The surface this nanobody covers is formed mainly by two helices, one near each end of the target's chain, and it mixes charged and polar side chains with hydrophobic ones. The target is the NTP pyrophosphohydrolase MazG putative catalytic core domain-containing protein from Sciscionella marina.

Target sequence: MDIFETIQKERQRQEDKWGQQNHDNYRWLAILTEEVGELSQSILHDEFGGRAAGMTRTELIHVAAVAVQWLECMLRNE

Starting nanobody: DVQLVESGGGSVQAGGSLRLSCAASGKPLSRFVVGWFRQAPGKEREGVAAGASKLDWTYYADSVKGRFTVSLDNAENTVYLQMNSLKPEDTALYYCAASTMLFLSGLKPEYVDYWGQGTQVTVSS

Predicted structure:
């Protein structure tokens, strides 16, 4: 499975779990920033220990999927 | 809540042209990824062409690049497929499609939200 298909499947998983999300740009930026924070936590835990160690690839896929979801929302609503 | 109705199918000789139309009701197509899939007898439905004009994005299957053009008329809420230099291999039932999700790795039918009923295109040698 290539990288783009992996992101596509995460988008489908998010849709199945949470449904279609409609937010303004300020809220989307906050959501994206939260995911970047989880990516940062994984990186720090890899080095210093912690429960989020080993999650860097997964969190980066989540960051990408949130960016895609934001663009889908802009397509629908702008 | 979106209804899609295709038209413009028919029979044509190889090398000819056809233009398919898909009129939508319910919601503006400009708010979707819109496009065309096709299914030949005994084969799986495959993506042909799609676009999301607000995102300046288009996709064409390798087999149709340079021959087919997808376009959207916002005023008529209609998406078109201009098919030029038609080949017998293009013979299929053509479906209009609309999706709220982007297609990241080719046009896959599993991510389509709305389908039309299909219009037959037959290309004879």

Residues are numbered sequentially along each chain, not by an antibody scheme, and CDR1, CDR2 and CDR3 are the nanobody's binding loops. Every structure and outcome here is a prediction, with no laboratory measurement behind it.

Q: What does Phe32Leu, in CDR1, do to the starting design?

A: The predicted effect is negative, so the start remains the running best. Either side chain only grazes target Leu75. Farther off, binder Met101 loses its packing against target Gln12, and binder Ser105 its hydrogen bond to target Asp2. The phenylalanine may help by supporting the loops.

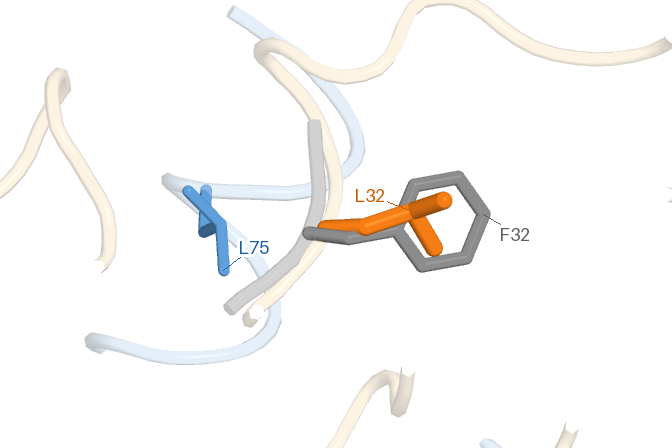
Phe32Leu beside target Leu75, with the old side chain in gray, the new one in orange and the target in blue. Throughout, dashed lines are the polar contacts of just the one model drawn; only those that persist from model to model count as bonds in the text.

Q: What about a larger ring there, Phe32Trp?

A: This also ranks lower. Tryptophan hardly reaches target Leu75 either, and the same distant contacts disappear. With a smaller and a larger replacement both behind, phenylalanine seems to fit the nanobody's own structure at this spot.

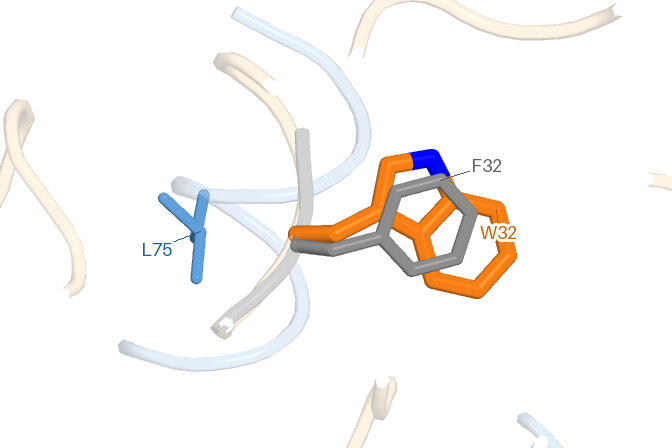
Phe32Trp with target Leu75.

Q: How does Leu102Ser, in CDR3, fare?

A: It underperforms in silico. The backbone still hydrogen-bonds to target Gln8 and Glu72, but the short, polar serine gives up leucine's packing against Glu72. Binder Thr100, Met101 and Ser105 also lose contacts with target Arg76, Glu72 and Asp2, respectively. Leucine's bulk probably helps seat this stretch of loop.

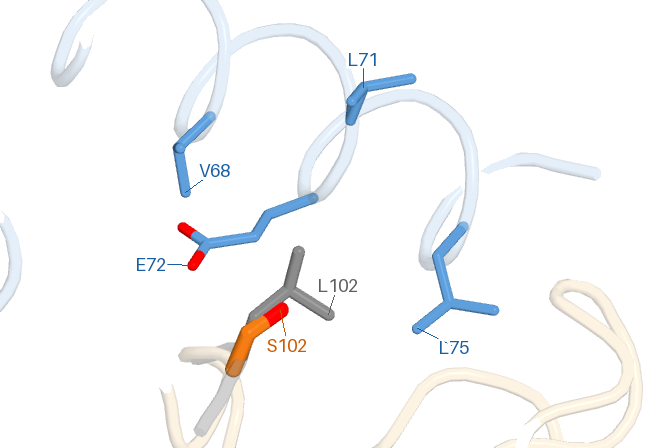
Leu102Ser with target Val68, Leu71, Glu72 and Leu75.

Q: What happens next door, with Phe103Leu?

A: The design is predicted to bind worse. Both residues merely brush target Gln8. Binder Leu102 gains packing against target Val68, while binder Ser105 loses touch with target Asp2 and Phe4. This phenylalanine, too, may matter chiefly for loop shape.

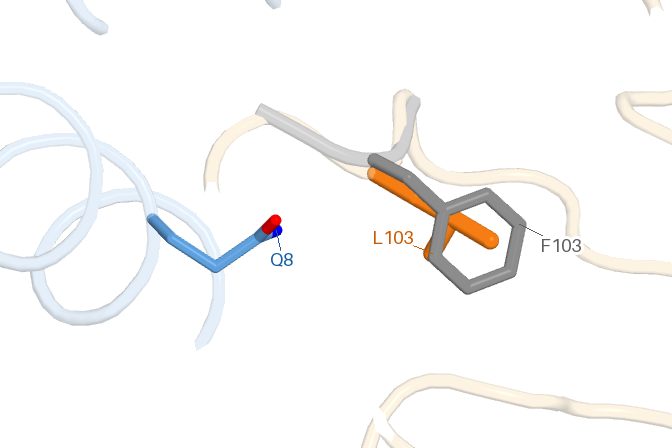
Phe103Leu beside target Gln8.

Q: Farther along CDR3, what does Tyr111Trp do?

A: It comes out behind in the prediction. Tryptophan lies against target Gln8 and Gln12 as tyrosine does, but the hydrogen bond to target Glu5 is gone. Binder Ala52 also slips off target Leu75, and binder Met101 off target Gln12, suggesting that the larger ring is awkward to accommodate.

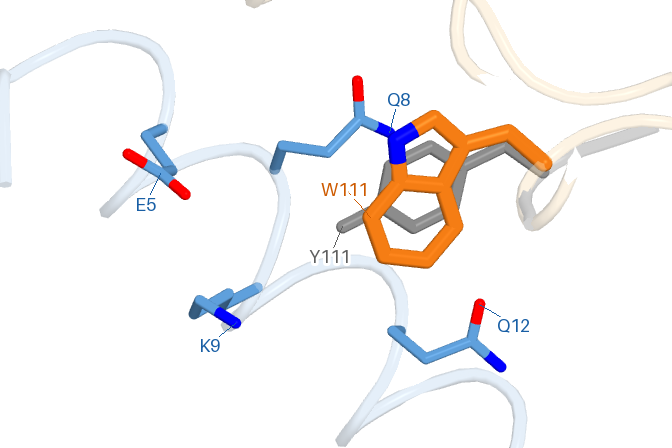
Tyr111Trp with target Glu5, Gln8, Lys9 and Gln12.

Q: What is the effect of Leu104Asn, in the middle of CDR3?

A: It ranks far lower, and the complex can no longer be modelled with confidence. In the running best, the leucine nestles against target Ile7, Gln8 and Val68, spanning both helices, while its backbone hydrogen-bonds to Gln8. A polar amide is probably a poor match for this largely hydrophobic patch.

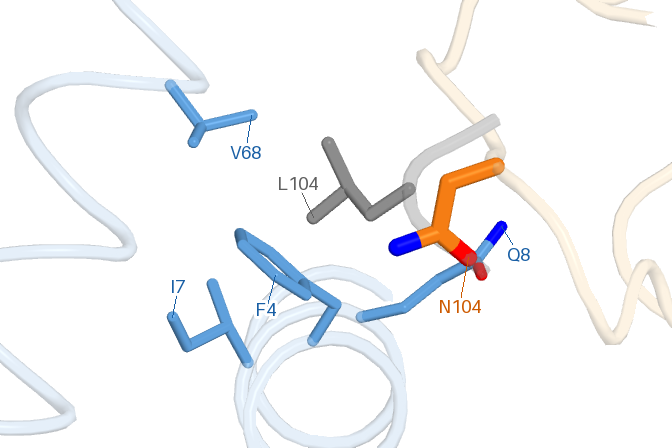
Leu104Asn with target Phe4, Ile7, Gln8 and Val68.

Q: How does Lys54Thr, in CDR2, compare?

A: The prediction is about level, so lysine stays. Threonine keeps the packing against target Leu75 and Glu78 but drops the hydrogen bond to the Glu78 backbone, and binder Leu55 comes away from target Leu75. Those contacts appear to count for little in this design.

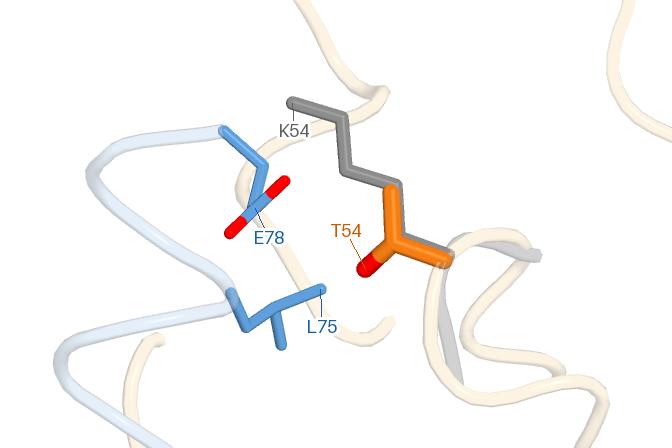
Lys54Thr beside target Leu75 and Glu78.

Q: Back in CDR3, what comes of Met101Arg?

A: It ranks higher and becomes the running best. Methionine rests against target Arg11, Gln12, Glu15 and Glu72, a very polar setting for a nonpolar side chain. Arginine is also long, but it hydrogen-bonds to Gln12 and forms a salt bridge with Glu72. Binder Leu102 gains packing against target Val68 as well. These gains plausibly outweigh the cost of placing a positive charge near target Arg11.

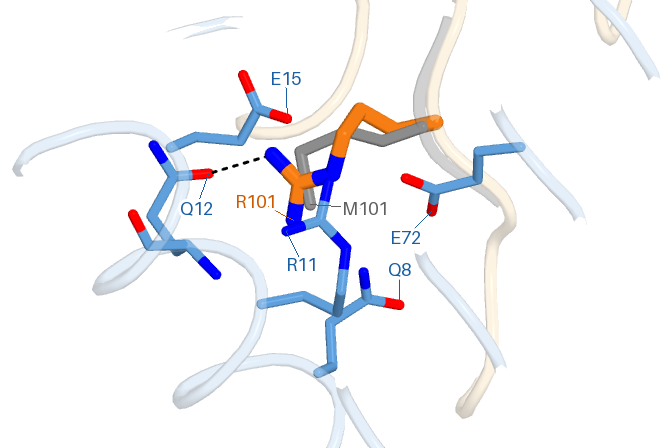
Met101Arg with target Gln8, Arg11, Gln12, Glu15 and Glu72.

Q: With that arginine in place, what does Tyr111Leu do?

A: The predicted effect is positive, and the replacement is carried forward. By this round the tyrosine packs against target Gln8 and Gln12 but no longer hydrogen-bonds to target Glu5. Leucine keeps only the Gln8 contact, and binder Lys108 loses its salt bridge to target Glu5, so the contacts do not explain the gain. Together with the earlier tryptophan result, it hints that less bulk suits this position.

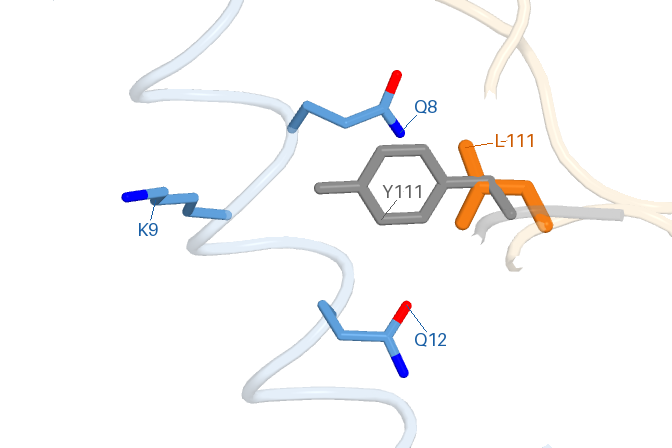
Tyr111Leu with target Gln8, Lys9 and Gln12.

Q: What about Ser105Asn, also in CDR3?

A: The ranking is essentially unchanged, and serine is retained. Both residues sit against target Phe4 and Glu5. Asparagine adds a hydrogen bond to Glu5 and binder Lys108 regains its salt bridge, but binder Leu104 loses the contact it now has with target Phe4. The gains and the loss may cancel.

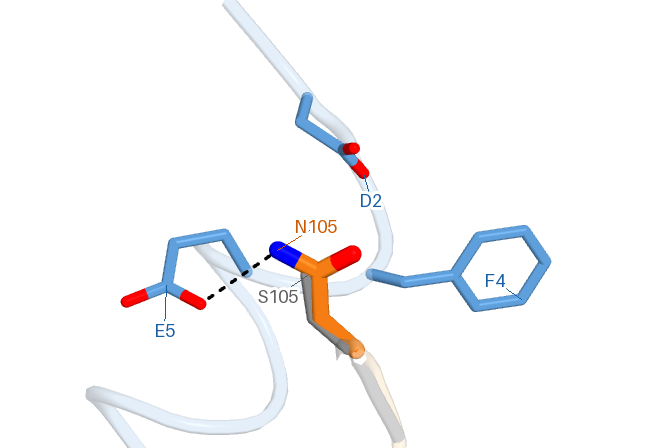
Ser105Asn with target Asp2, Phe4 and Glu5.

Q: How does the design respond to Leu102Met?

A: It is predicted to bind worse. Methionine keeps the packing and backbone hydrogen bond with target Glu72, but loses the backbone bond to target Gln8 and the contact with target Val68. Binder Arg101 and Leu104 stop packing against target Glu72 and Phe4, respectively. New polar links from binder Ser105 and Lys108 to target Glu5 apparently fail to compensate. Leucine's branched shape may matter as well as its hydrophobicity.

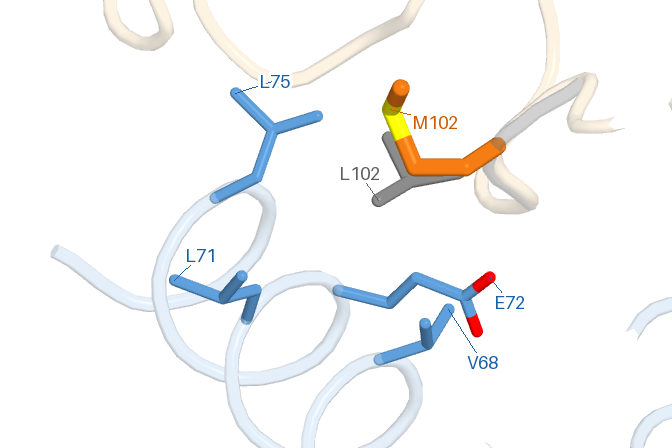
Leu102Met with target Val68, Leu71, Glu72 and Leu75.

Q: And a charged residue there, Leu102Arg?

A: This falls far behind in the prediction, with no reliable placement on the target. Although target Glu72 is close, the leucine being replaced also lies against hydrophobic target Val68. Fitting a long, charged side chain into that space is likely to be costly.

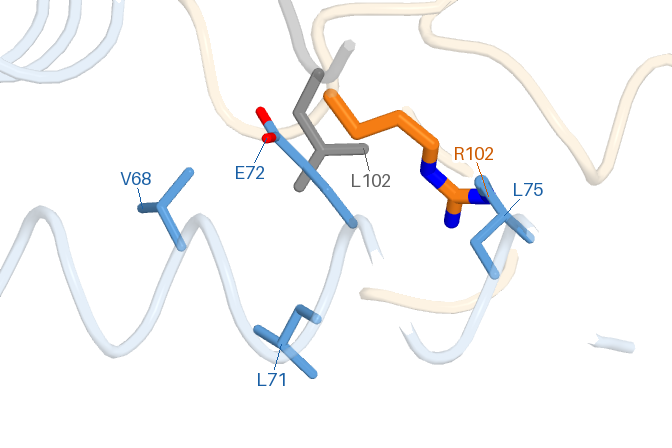
Leu102Arg with target Val68, Leu71, Glu72 and Leu75.

Q: What does Arg31Thr, in CDR1, change?

A: The predicted effect is roughly neutral, and arginine stays. Threonine leans on target Arg76 just as arginine does, and no other contact shifts. Neither length nor positive charge seems essential here.

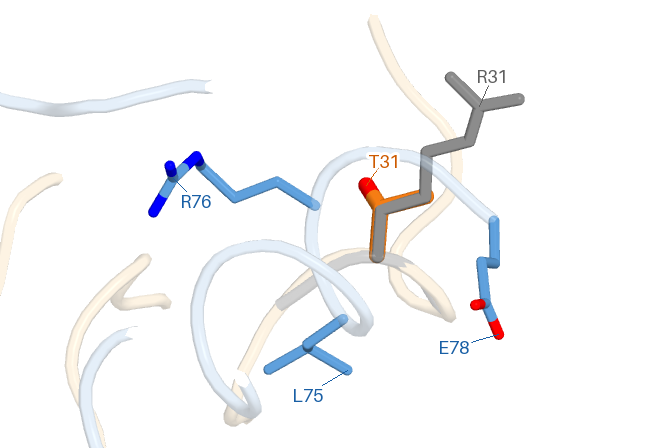
Arg31Thr with target Leu75, Arg76 and Glu78.

Q: How does the aromatic replacement Leu102Phe do?

A: It underperforms the running best in silico. The backbone hydrogen bonds and the packing against target Glu72 survive, while the ring trades target Val68 for Leu71 and Leu75. Binder Arg101, Leu104 and Leu111 lose packing against target Glu72, Phe4 and Gln8, respectively. The ring seems to win its new contacts at its neighbors' expense.

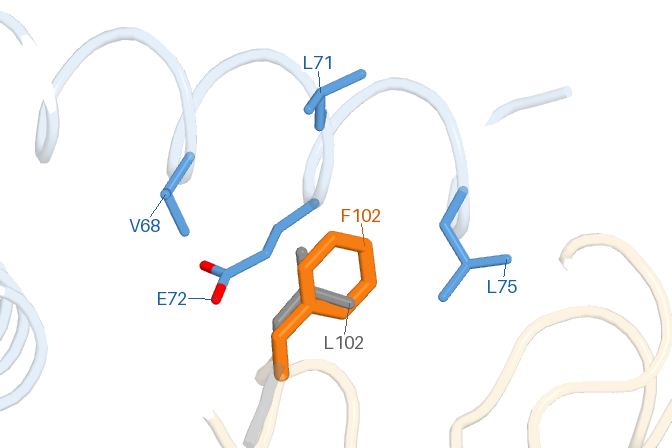
Leu102Phe with target Val68, Leu71, Glu72 and Leu75.

Q: What happens with Leu55Tyr, in CDR2?

A: It comes out ahead in the prediction and joins the running best. By this round the leucine has no consistent contact with the target. Tyrosine packs against target Leu71 and Leu75 and hydrogen-bonds to the backbone of each, and binder Lys54 gains a hydrogen bond to the Leu75 backbone. A ring tipped with a hydroxyl probably suits this helix end, which offers both hydrophobic side chains and accessible backbone.

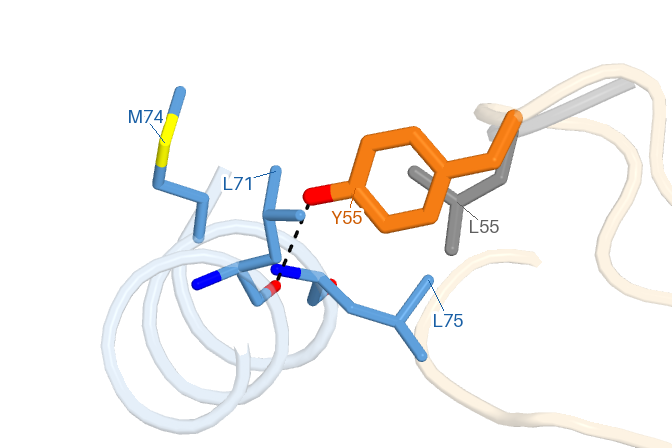
Leu55Tyr with target Leu71, Met74 and Leu75.

Q: What does Arg101Asn do in CDR3?

A: The predicted effect is strongly negative, and arginine is kept. No dependable model of the complex emerges. Short, neutral asparagine cannot form arginine's salt bridge to target Glu72, and it probably lacks the reach that lets both methionine and arginine contact target Gln12, Glu15 and Glu72 together.

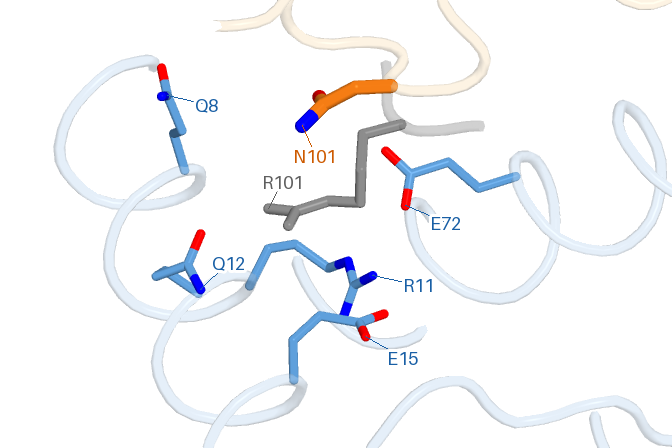
Arg101Asn with target Gln8, Arg11, Gln12, Glu15 and Glu72.

The best design overall carries Leu55Tyr, Met101Arg and Tyr111Leu. It ranks far higher than the start, and its interface is modelled with confidence.

Final nanobody: DVQLVESGGGSVQAGGSLRLSCAASGKPLSRFVVGWFRQAPGKEREGVAAGASKYDWTYYADSVKGRFTVSLDNAENTVYLQMNSLKPEDTALYYCAASTRLFLSGLKPELVDYWGQGTQVTVSS

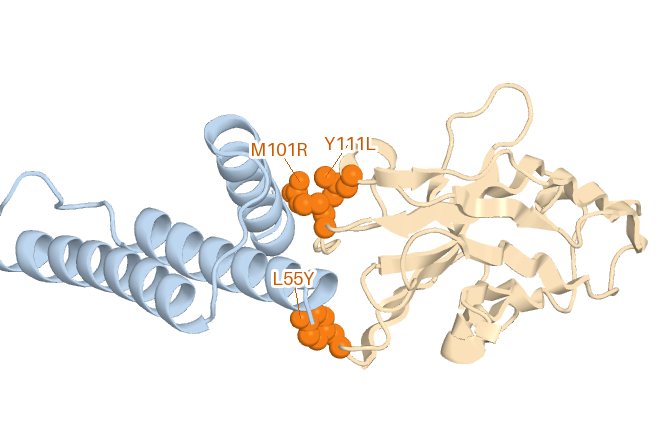
The whole final complex, with the target in pale blue, the binder in pale orange and the side chains that differ from the start as orange spheres.

So what does this target want from a binder? The predictions favor a CDR3 that spans both helices, with binder positions 101, 102 and 104 carrying the interface. Position 101 does best with a long, positive side chain that reaches target Gln12 and Glu72. Position 102 prefers leucine, against target Val68 and Glu72, over the smaller, unbranched, aromatic and charged alternatives tried. Position 104 favors a hydrophobic leucine against target Phe4, Ile7 and Val68. Backbone hydrogen bonds tie this stretch to target Gln8 and Glu72.

Around that core, the predictions favor tyrosine at binder position 55, against target Leu71 and Leu75, and leucine over a large ring at binder position 111. The binder's positions 31, 54 and 105 tolerate the polar replacements tried, without clear gain. The changes to avoid most are a short polar residue at 101, a long charged one at 102 and a polar one at 104. Binder Phe32 and Phe103 are also best left in place, even though they scarcely meet the target.